Scientist: The target is a DUF4440 domain-containing protein from Pseudomonadota: MTLQALQAAVADLNLRWDAAFNRGDAAALAALYDEQGAVLPAGGNAALGSAQIEALFAGAIDQGLHNHRIEQHAVIGDSEVATQRGRWSAQANGEGGLQTFSGHLTMVYRRQPDRSWRLITHIWN

The starting nanobody, numbered sequentially along its chain, is: EVQLVESGGGLVQPGGSLRLSCAASGFTFEDYAMSWVRQAPGKGLEWVAVIRPFDGSTDYVDSVKGRFTISRDNAKKSLYLQMNSLRAEDTAVYYCARTFFFGNPRRLDFDVRGQGTLVTVSS

A model of the two together, with the target as the first chain:
């Protein structure tokens, strides 16, 4: 697998992630993860496995988090395991009005028998 | 409608104890990080403690470590703060708060808080 092909596969996954989040579809979002995947939000909270991951993102959507965007910066890996380094941003209304959240992220993917990719680890700050 | 209602505040002598409660309604309480924040007279808000969903991990501002314990009862949709060895500087209005998913509780990133309960530590 070429680096360009890997970069394109990760870019597609980022678009699908943002689309699912931004339409409020926590089930579709959780389906992008391995059944034993892990999400590690800022501040050390862990959501382990599909049910907790779906609940976590459903909670974020319920709080009015929106306009999520992943900006891909670097991709490394091979045909079986890949990782990206990038940035993210999102918005929500809080007590002081519209708030913007942003930071760095790392996502790790594992290739599936059907040649698709699933997230196995997702962390941000 | 999301609601958080604090109770259990009062007047206590230095070295004493109080237990604060927060009744939550209108959301799936167990899925959210919940915090206590406080505001001393004439001061800004200060984050006190957080308890996280799922693994139940906790964190505290340094000034209360070893004296305060945050806990939750997901079945009762309730958040608690056990405050021991109280000091005059703990005098404040204490608020229960729901933390933003992408936010950092240490930076006071919350979307809902209650009306507060007053704790006065005085001889």
């Amino acid at each position: 697998m070429t680096l360009q092909a890997l970069q394109a596969a990760v870019a597609d996954l980022n678009l699908r992630w943002d689309a699912a989040f931004n339409r409020g579809d926590a089930a579709a979002l959780a389906a992008l993860y391995d059944e034993q995947g892990a999400v590690l939000p800022a501040g050390g909270n862990a959501a382990l496995g599909s049910a907790q991951i779906e609940a976590l993102f459903a909670g974020a959507i319920d709080q009015g988090l929106h306009n999520h965007r992943i900006e891909q910066h670097a991709v490394i890996g091979d045909s079986e395991v890949a990782t990206q380094r990038g940035r993210w941003s999102a918005q929500a209304n809080g007590e002081g009005g519209l708030q913007t959240f942003s930071g760095h992220l790392t996502m790790v993917y594992r290739r599936q028998p059907d040649r698709s990719w699933r997230l196995i680890t997702h962390i941000w700050n | 409608e999301v609601q958080l209602v604090e109770s259990g505040g009062g007047l206590v002598q230095p070295g004493g104890s109080l237990r604060l409660s927060c009744a939550a309604s209108g959301f799936t309480f167990e899925d959210y990080a919940m915090s206590w924040v406080r505001q001393a007279p004439g001061k800004g808000l200060e984050w006190v403690a957080v308890i996280r969903p799922f693994d139940g991990s906790t964190d505290y501002v340094d000034s209360v470590k070893g004296r305060f314990t945050i806990s939750r009862d997901n079945a009762k949709k309730s958040l608690y703060l056990q405050m021991n060895s109280l000091r005059a500087e703990d005098t404040a209005v204490y608020y229960c708060a729901r933390t933003f998913f992408f936010g950092n509780p240490r930076r006071l990133d919350f979307d809902v808080r209650g009306q507060g309960t007053l704790v006065t530590v005085s001889s």

Where do they meet?

Colleague: The nanobody's CDR3 sets Phe100, Phe101 and Phe102 against a largely hydrophobic patch that includes target Leu65, Trp88, Trp124 and the target's own Phe101. CDR1 meets the helix around target Gly59, while CDR2 reaches that helix and the loop around target Asn45. The structures are modeled, so read every effect on binding as a prediction.

Scientist: What does F102S in CDR3 do in the first round?

Colleague: Computed binding goes down sharply. The original ring sits among target Phe21, Leu65, His68, Trp88, Ala90, Phe101 and Trp124. The variant has no reliable pose, but a small, polar serine probably leaves this pocket unfilled.

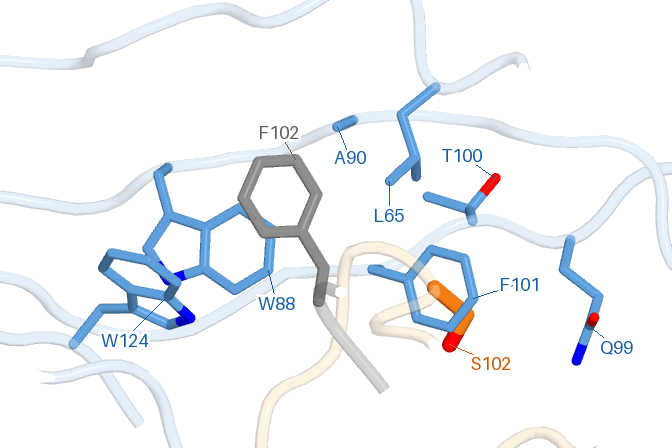
F102S is overlaid on the earlier pose, with the old side chain gray, the new one orange and target residues, including Leu65, Trp88 and Trp124, blue. Throughout, dashed lines are the polar contacts of just the one model drawn; only those that persist from model to model count as bonds in the text.

Scientist: And F54W in CDR2?

Colleague: It is expected to reduce affinity. Phenylalanine rests against target Ala47, Gln52 and Leu56. Tryptophan may be too bulky there, though its placement is uncertain.

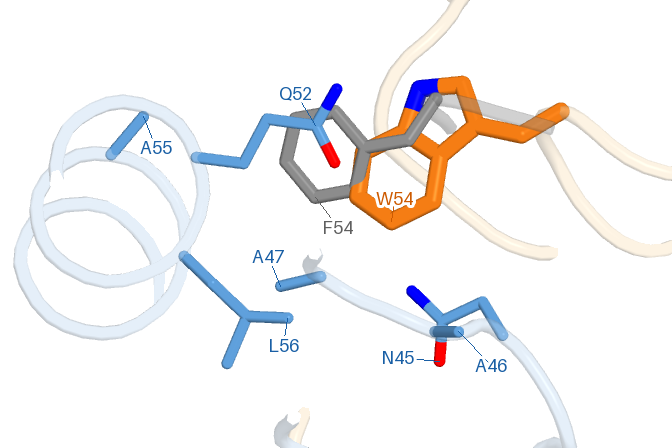
F54W is shown with target Ala47, Gln52 and Leu56.

Scientist: What about F100G with F102Y?

Colleague: The predicted effect is strongly negative. Glycine removes a ring that touches target Gln63, Ala92, Gly94 and Phe101, while tyrosine brings a hydroxyl to a mostly nonpolar pocket. Either could be costly, and no dependable structure emerges.

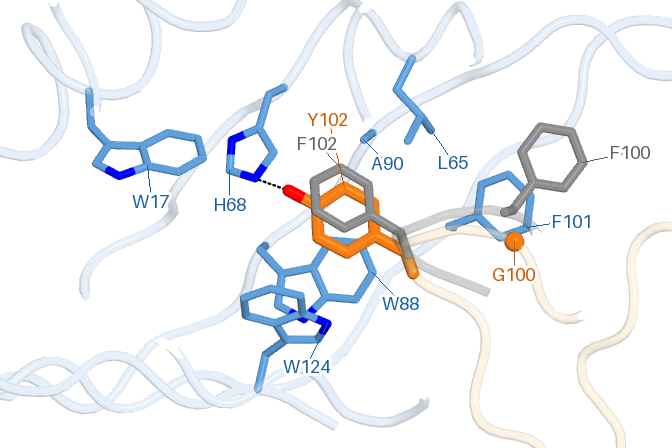
F102Y and F100G appear with target Leu65, Trp88 and Phe101.

Scientist: How do F101Y and G103R fare in CDR3?

Colleague: Together they are predicted to impair binding. Binder Phe101 contacts target Pro41, Leu56, Phe57, Ala60, Leu65 and Trp124, while binder Gly103 grazes target Phe101. Larger, more polar residues may fit poorly, but the pose is too uncertain to tell.

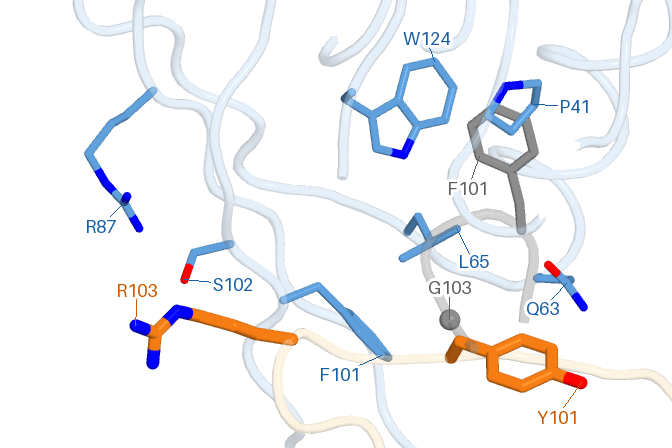
F101Y and G103R are overlaid on the earlier pose beside target Pro41, Leu65 and Phe101.

Scientist: Suppose we combine F54V and F101M?

Colleague: Computed binding is about unchanged, so the start remains the best design so far. Valine trades the ring's contacts for target Asn45, to which binder Asp55 gains a hydrogen bond. Methionine lies against target Gly59 and Ala60 and keeps the backbone hydrogen bond to target Gln63. Gains may offset losses.

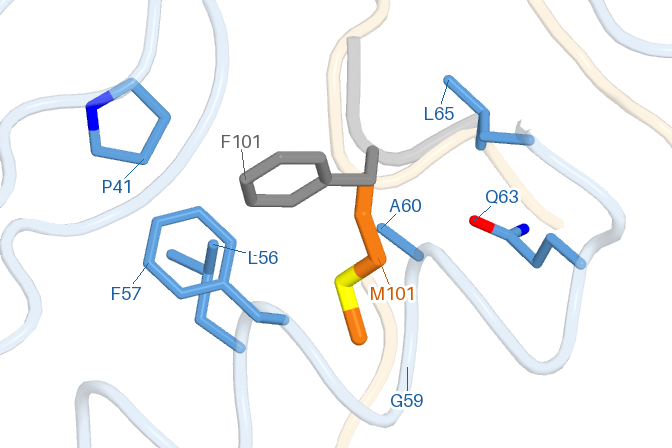
F101M is shown with target Gly59, Ala60 and Gln63.

Scientist: What about D31E in CDR1, together with F102S?

Colleague: This pair is predicted to destabilize the complex severely. Binder Asp31 only brushes target Ala55. The variant cannot be placed reliably, but F102S alone does similar damage and is the likely cause.

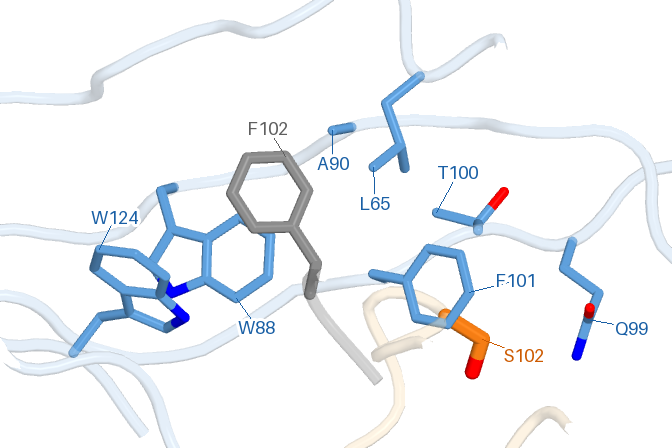
F102S is superimposed on the earlier pose near target Trp88, Ala90 and Trp124.

Scientist: And F102L alone?

Colleague: It is expected to reduce affinity greatly. No trustworthy pose results, but leucine is also hydrophobic, so the pocket seems to need phenylalanine's size or flat ring as well.

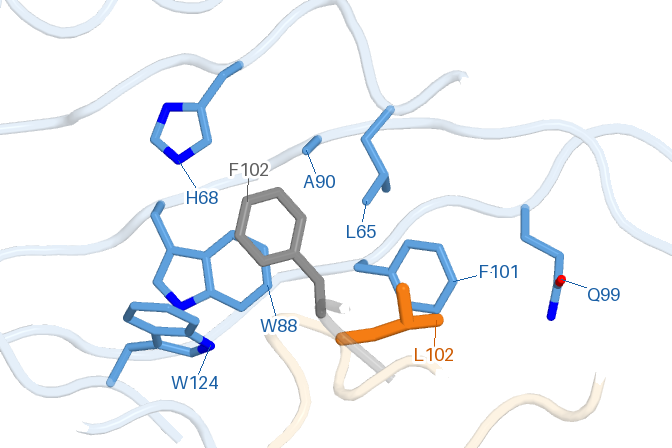
F102L is laid onto the earlier pose among target Leu65, His68 and Trp88.

Scientist: What does D31Y do?

Colleague: Computed binding goes up, making this the best design so far. Tyrosine settles against target Ala55, which aspartate hardly reaches, and binder Phe54 gains that contact too. Covering this nonpolar spot plausibly outweighs the lost salt bridge between binder Arg98 and target Asp62.

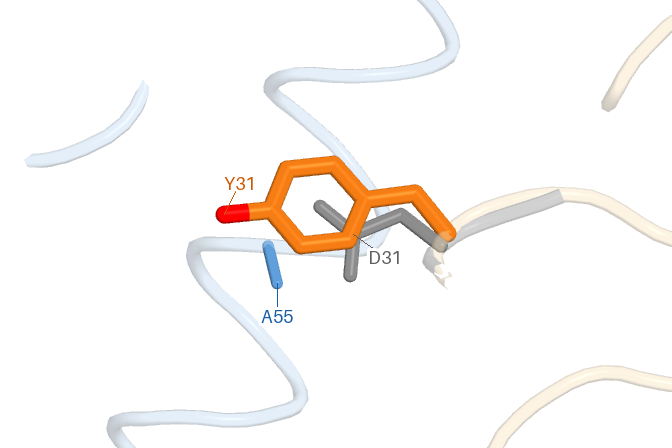
D31Y appears beside target Ala55.

Scientist: With Tyr31 carried forward, what about G103A?

Colleague: The predicted effect is negative. Both residues only skim target Phe101, and the mixed changes elsewhere offer no clear explanation. CDR3 may need glycine's backbone freedom.

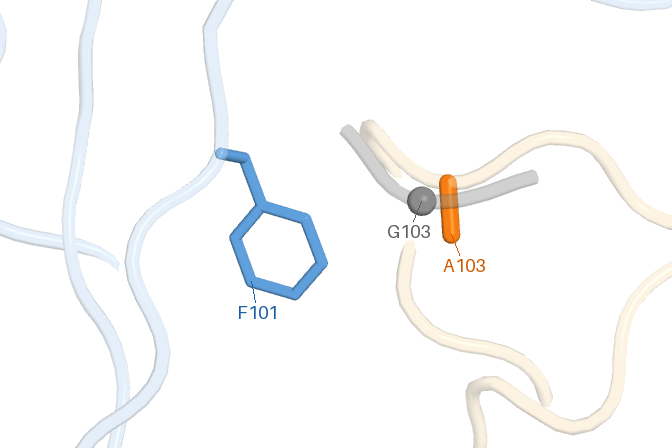
G103A appears beside target Phe101.

Scientist: How about P53Q and F54N in CDR2?

Colleague: They are predicted to impair binding. Glutamine, like proline, makes little contact. Asparagine touches target Asn45 in place of Ala47, Gln52, Ala55 and Leu56. Losing either that packing or proline's rigidity could matter.

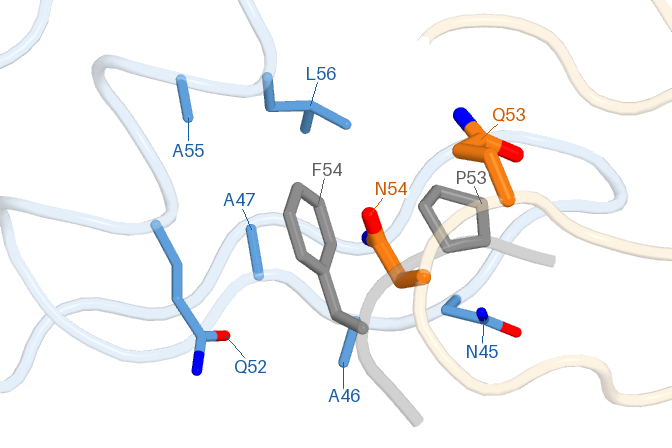
F54N and P53Q are shown with target Asn45, Ala47 and Leu56.

Scientist: And F54Y with S57N?

Colleague: Computed binding goes down. Tyrosine also shifts to target Asn45, while asparagine loses serine's faint contact with that residue. Binder Tyr31 loses target Ala55, and binder Tyr32 loses its hydrogen bond and packing with target Gly59, suggesting a looser hold on the helix.

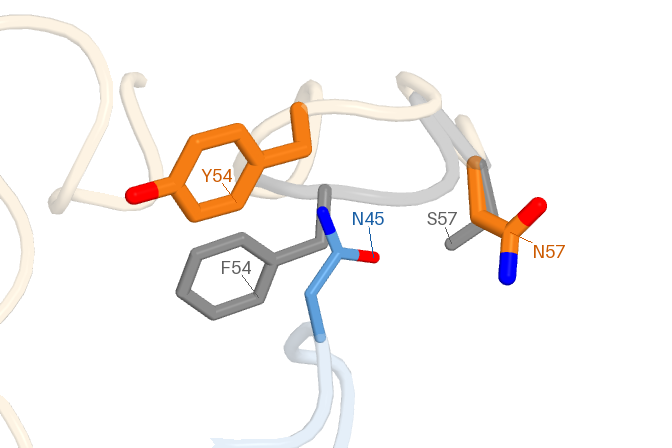
F54Y and S57N appear near target Asn45, with the old binder laid onto the new pose.

Scientist: What happens with R52Y in CDR2 and T99P in CDR3?

Colleague: They are expected to enhance affinity greatly, and both join the best design so far. Tyrosine gives up arginine's hydrogen bond to the target Gly43 backbone and lies against target Gly43 and Asn45. Proline keeps the backbone hydrogen bond to target Gln63, and binder Tyr31 extends over target Ala58 and Gly59. A ring may suit the glycine-rich loop, and proline may stiffen CDR3, but neither swap is isolated.

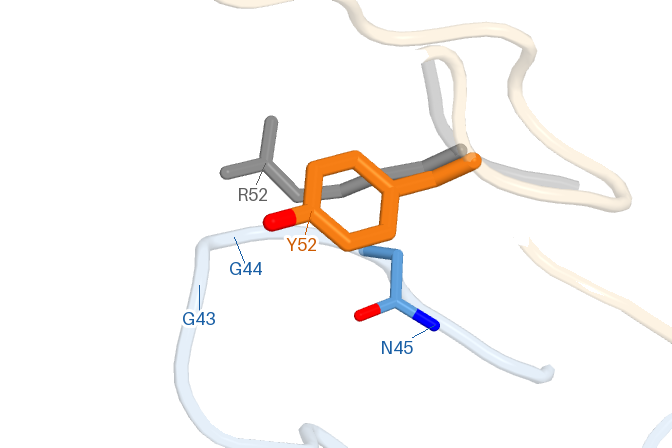
R52Y is shown with target Gly43, Gly44 and Asn45.

Scientist: What about Y31I with R98L?

Colleague: The predicted effect is strongly negative. Isoleucine keeps target Ala55 but misses Ala58 and Gly59. In CDR3, position 98 scarcely reaches target Gln63 either way. Binder Phe54 also loses helix contacts, and binder Asp111 loses its hydrogen bond to target Gln63, so the cost may be spread across the interface.

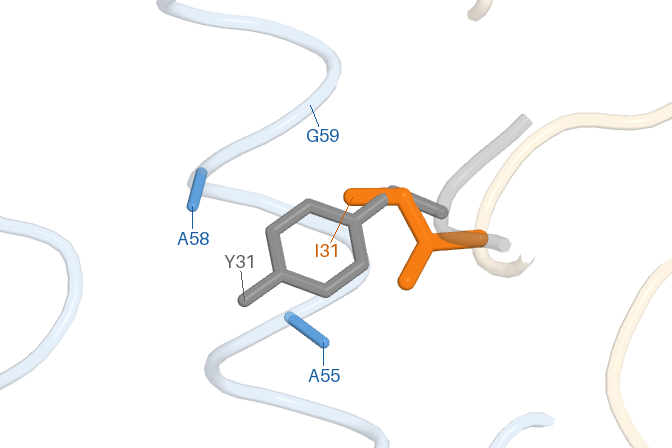
Y31I is shown with target Ala55, Ala58 and Gly59.

Scientist: And a round with F100S and D109L in CDR3?

Colleague: Computed binding goes down steeply. Phenylalanine covers target Gln63, Ala92, Gln99 and Phe101, whereas serine makes only glancing contacts. Leucine loses aspartate's marginal touch on target Gln99. The missing ring is the likelier cause, though both swaps may contribute.

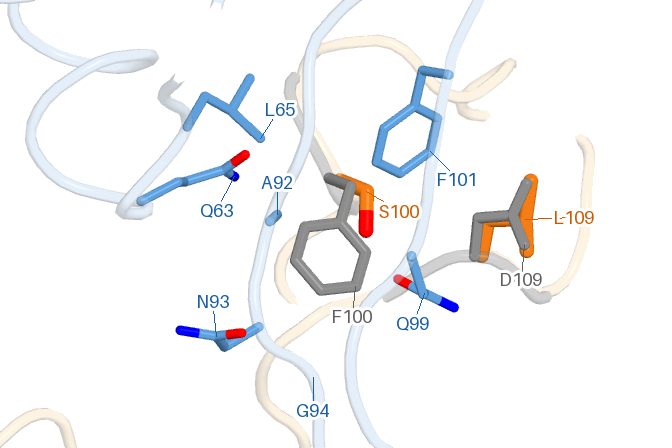
F100S and D109L appear with target Gln63, Ala92, Gln99 and Phe101.

Scientist: How do Y52F and F101I fare?

Colleague: They are predicted to improve binding, and both carry forward. Phenylalanine adds target Gly44 to tyrosine's contacts. Isoleucine holds target Leu56, Gly59 and Ala60 and keeps the backbone bond to Gln63, but leaves target Phe57, Leu65 and Trp124. Meanwhile, binder Phe100 gains target Leu65, and binder Phe102 gains target Phe57 and Ala60. Perhaps the smaller residue lets its neighbors settle closer.

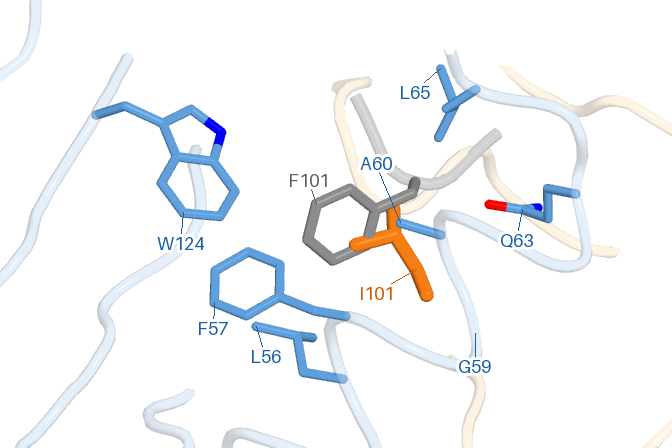
F101I is shown with target Leu56, Gly59, Ala60 and Gln63.

Scientist: What about F54S with F102L?

Colleague: They are predicted to destabilize the complex greatly. Serine loses target Ala47, Gln52 and Ala55. Leucine retains only target Leu65, Trp88 and Trp124, suggesting an underfilled pocket, consistent with the result for F102L alone.

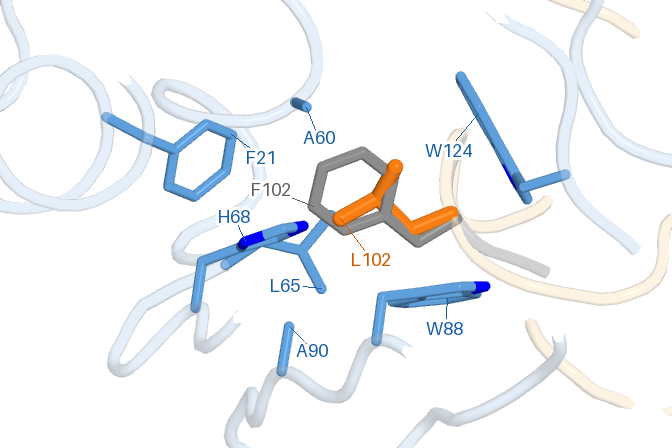
F102L appears among target Phe21, Leu65, Trp88 and Trp124.

Scientist: Which design ranks highest overall?

Colleague: The one carrying D31Y, R52F, T99P and F101I, with predicted binding far better than the start: EVQLVESGGGLVQPGGSLRLSCAASGFTFEYYAMSWVRQAPGKGLEWVAVIFPFDGSTDYVDSVKGRFTISRDNAKKSLYLQMNSLRAEDTAVYYCARPFIFGNPRRLDFDVRGQGTLVTVSS

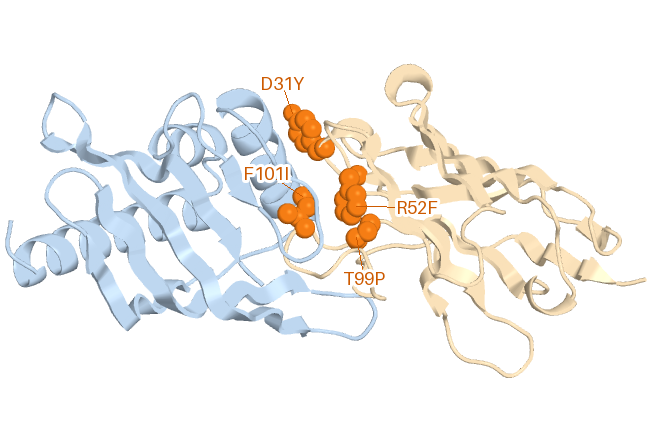
The whole final complex shows the target in pale blue and the binder in pale orange, with side chains that differ from the start as orange spheres.

Scientist: So what does this target want from a binder?

Colleague: The predictions most clearly favor binder Phe102 in the pocket lined by target Trp88 and Trp124, supported by binder Phe100. They also favor Tyr31 over the target helix and Phe54 beside it. Paired swaps point to an aromatic residue at 52 against the target's glycine-rich loop, proline at 99, and a hydrophobic residue at 101 that need not be aromatic. Both 99 and 101 keep backbone hydrogen bonds to target Gln63.

The predictions argue against shrinking the binder's rings at 100 and 102 or enlarging Gly103. They also disfavor bulkier or more polar residues at 54, although valine is tolerated there alongside Met101.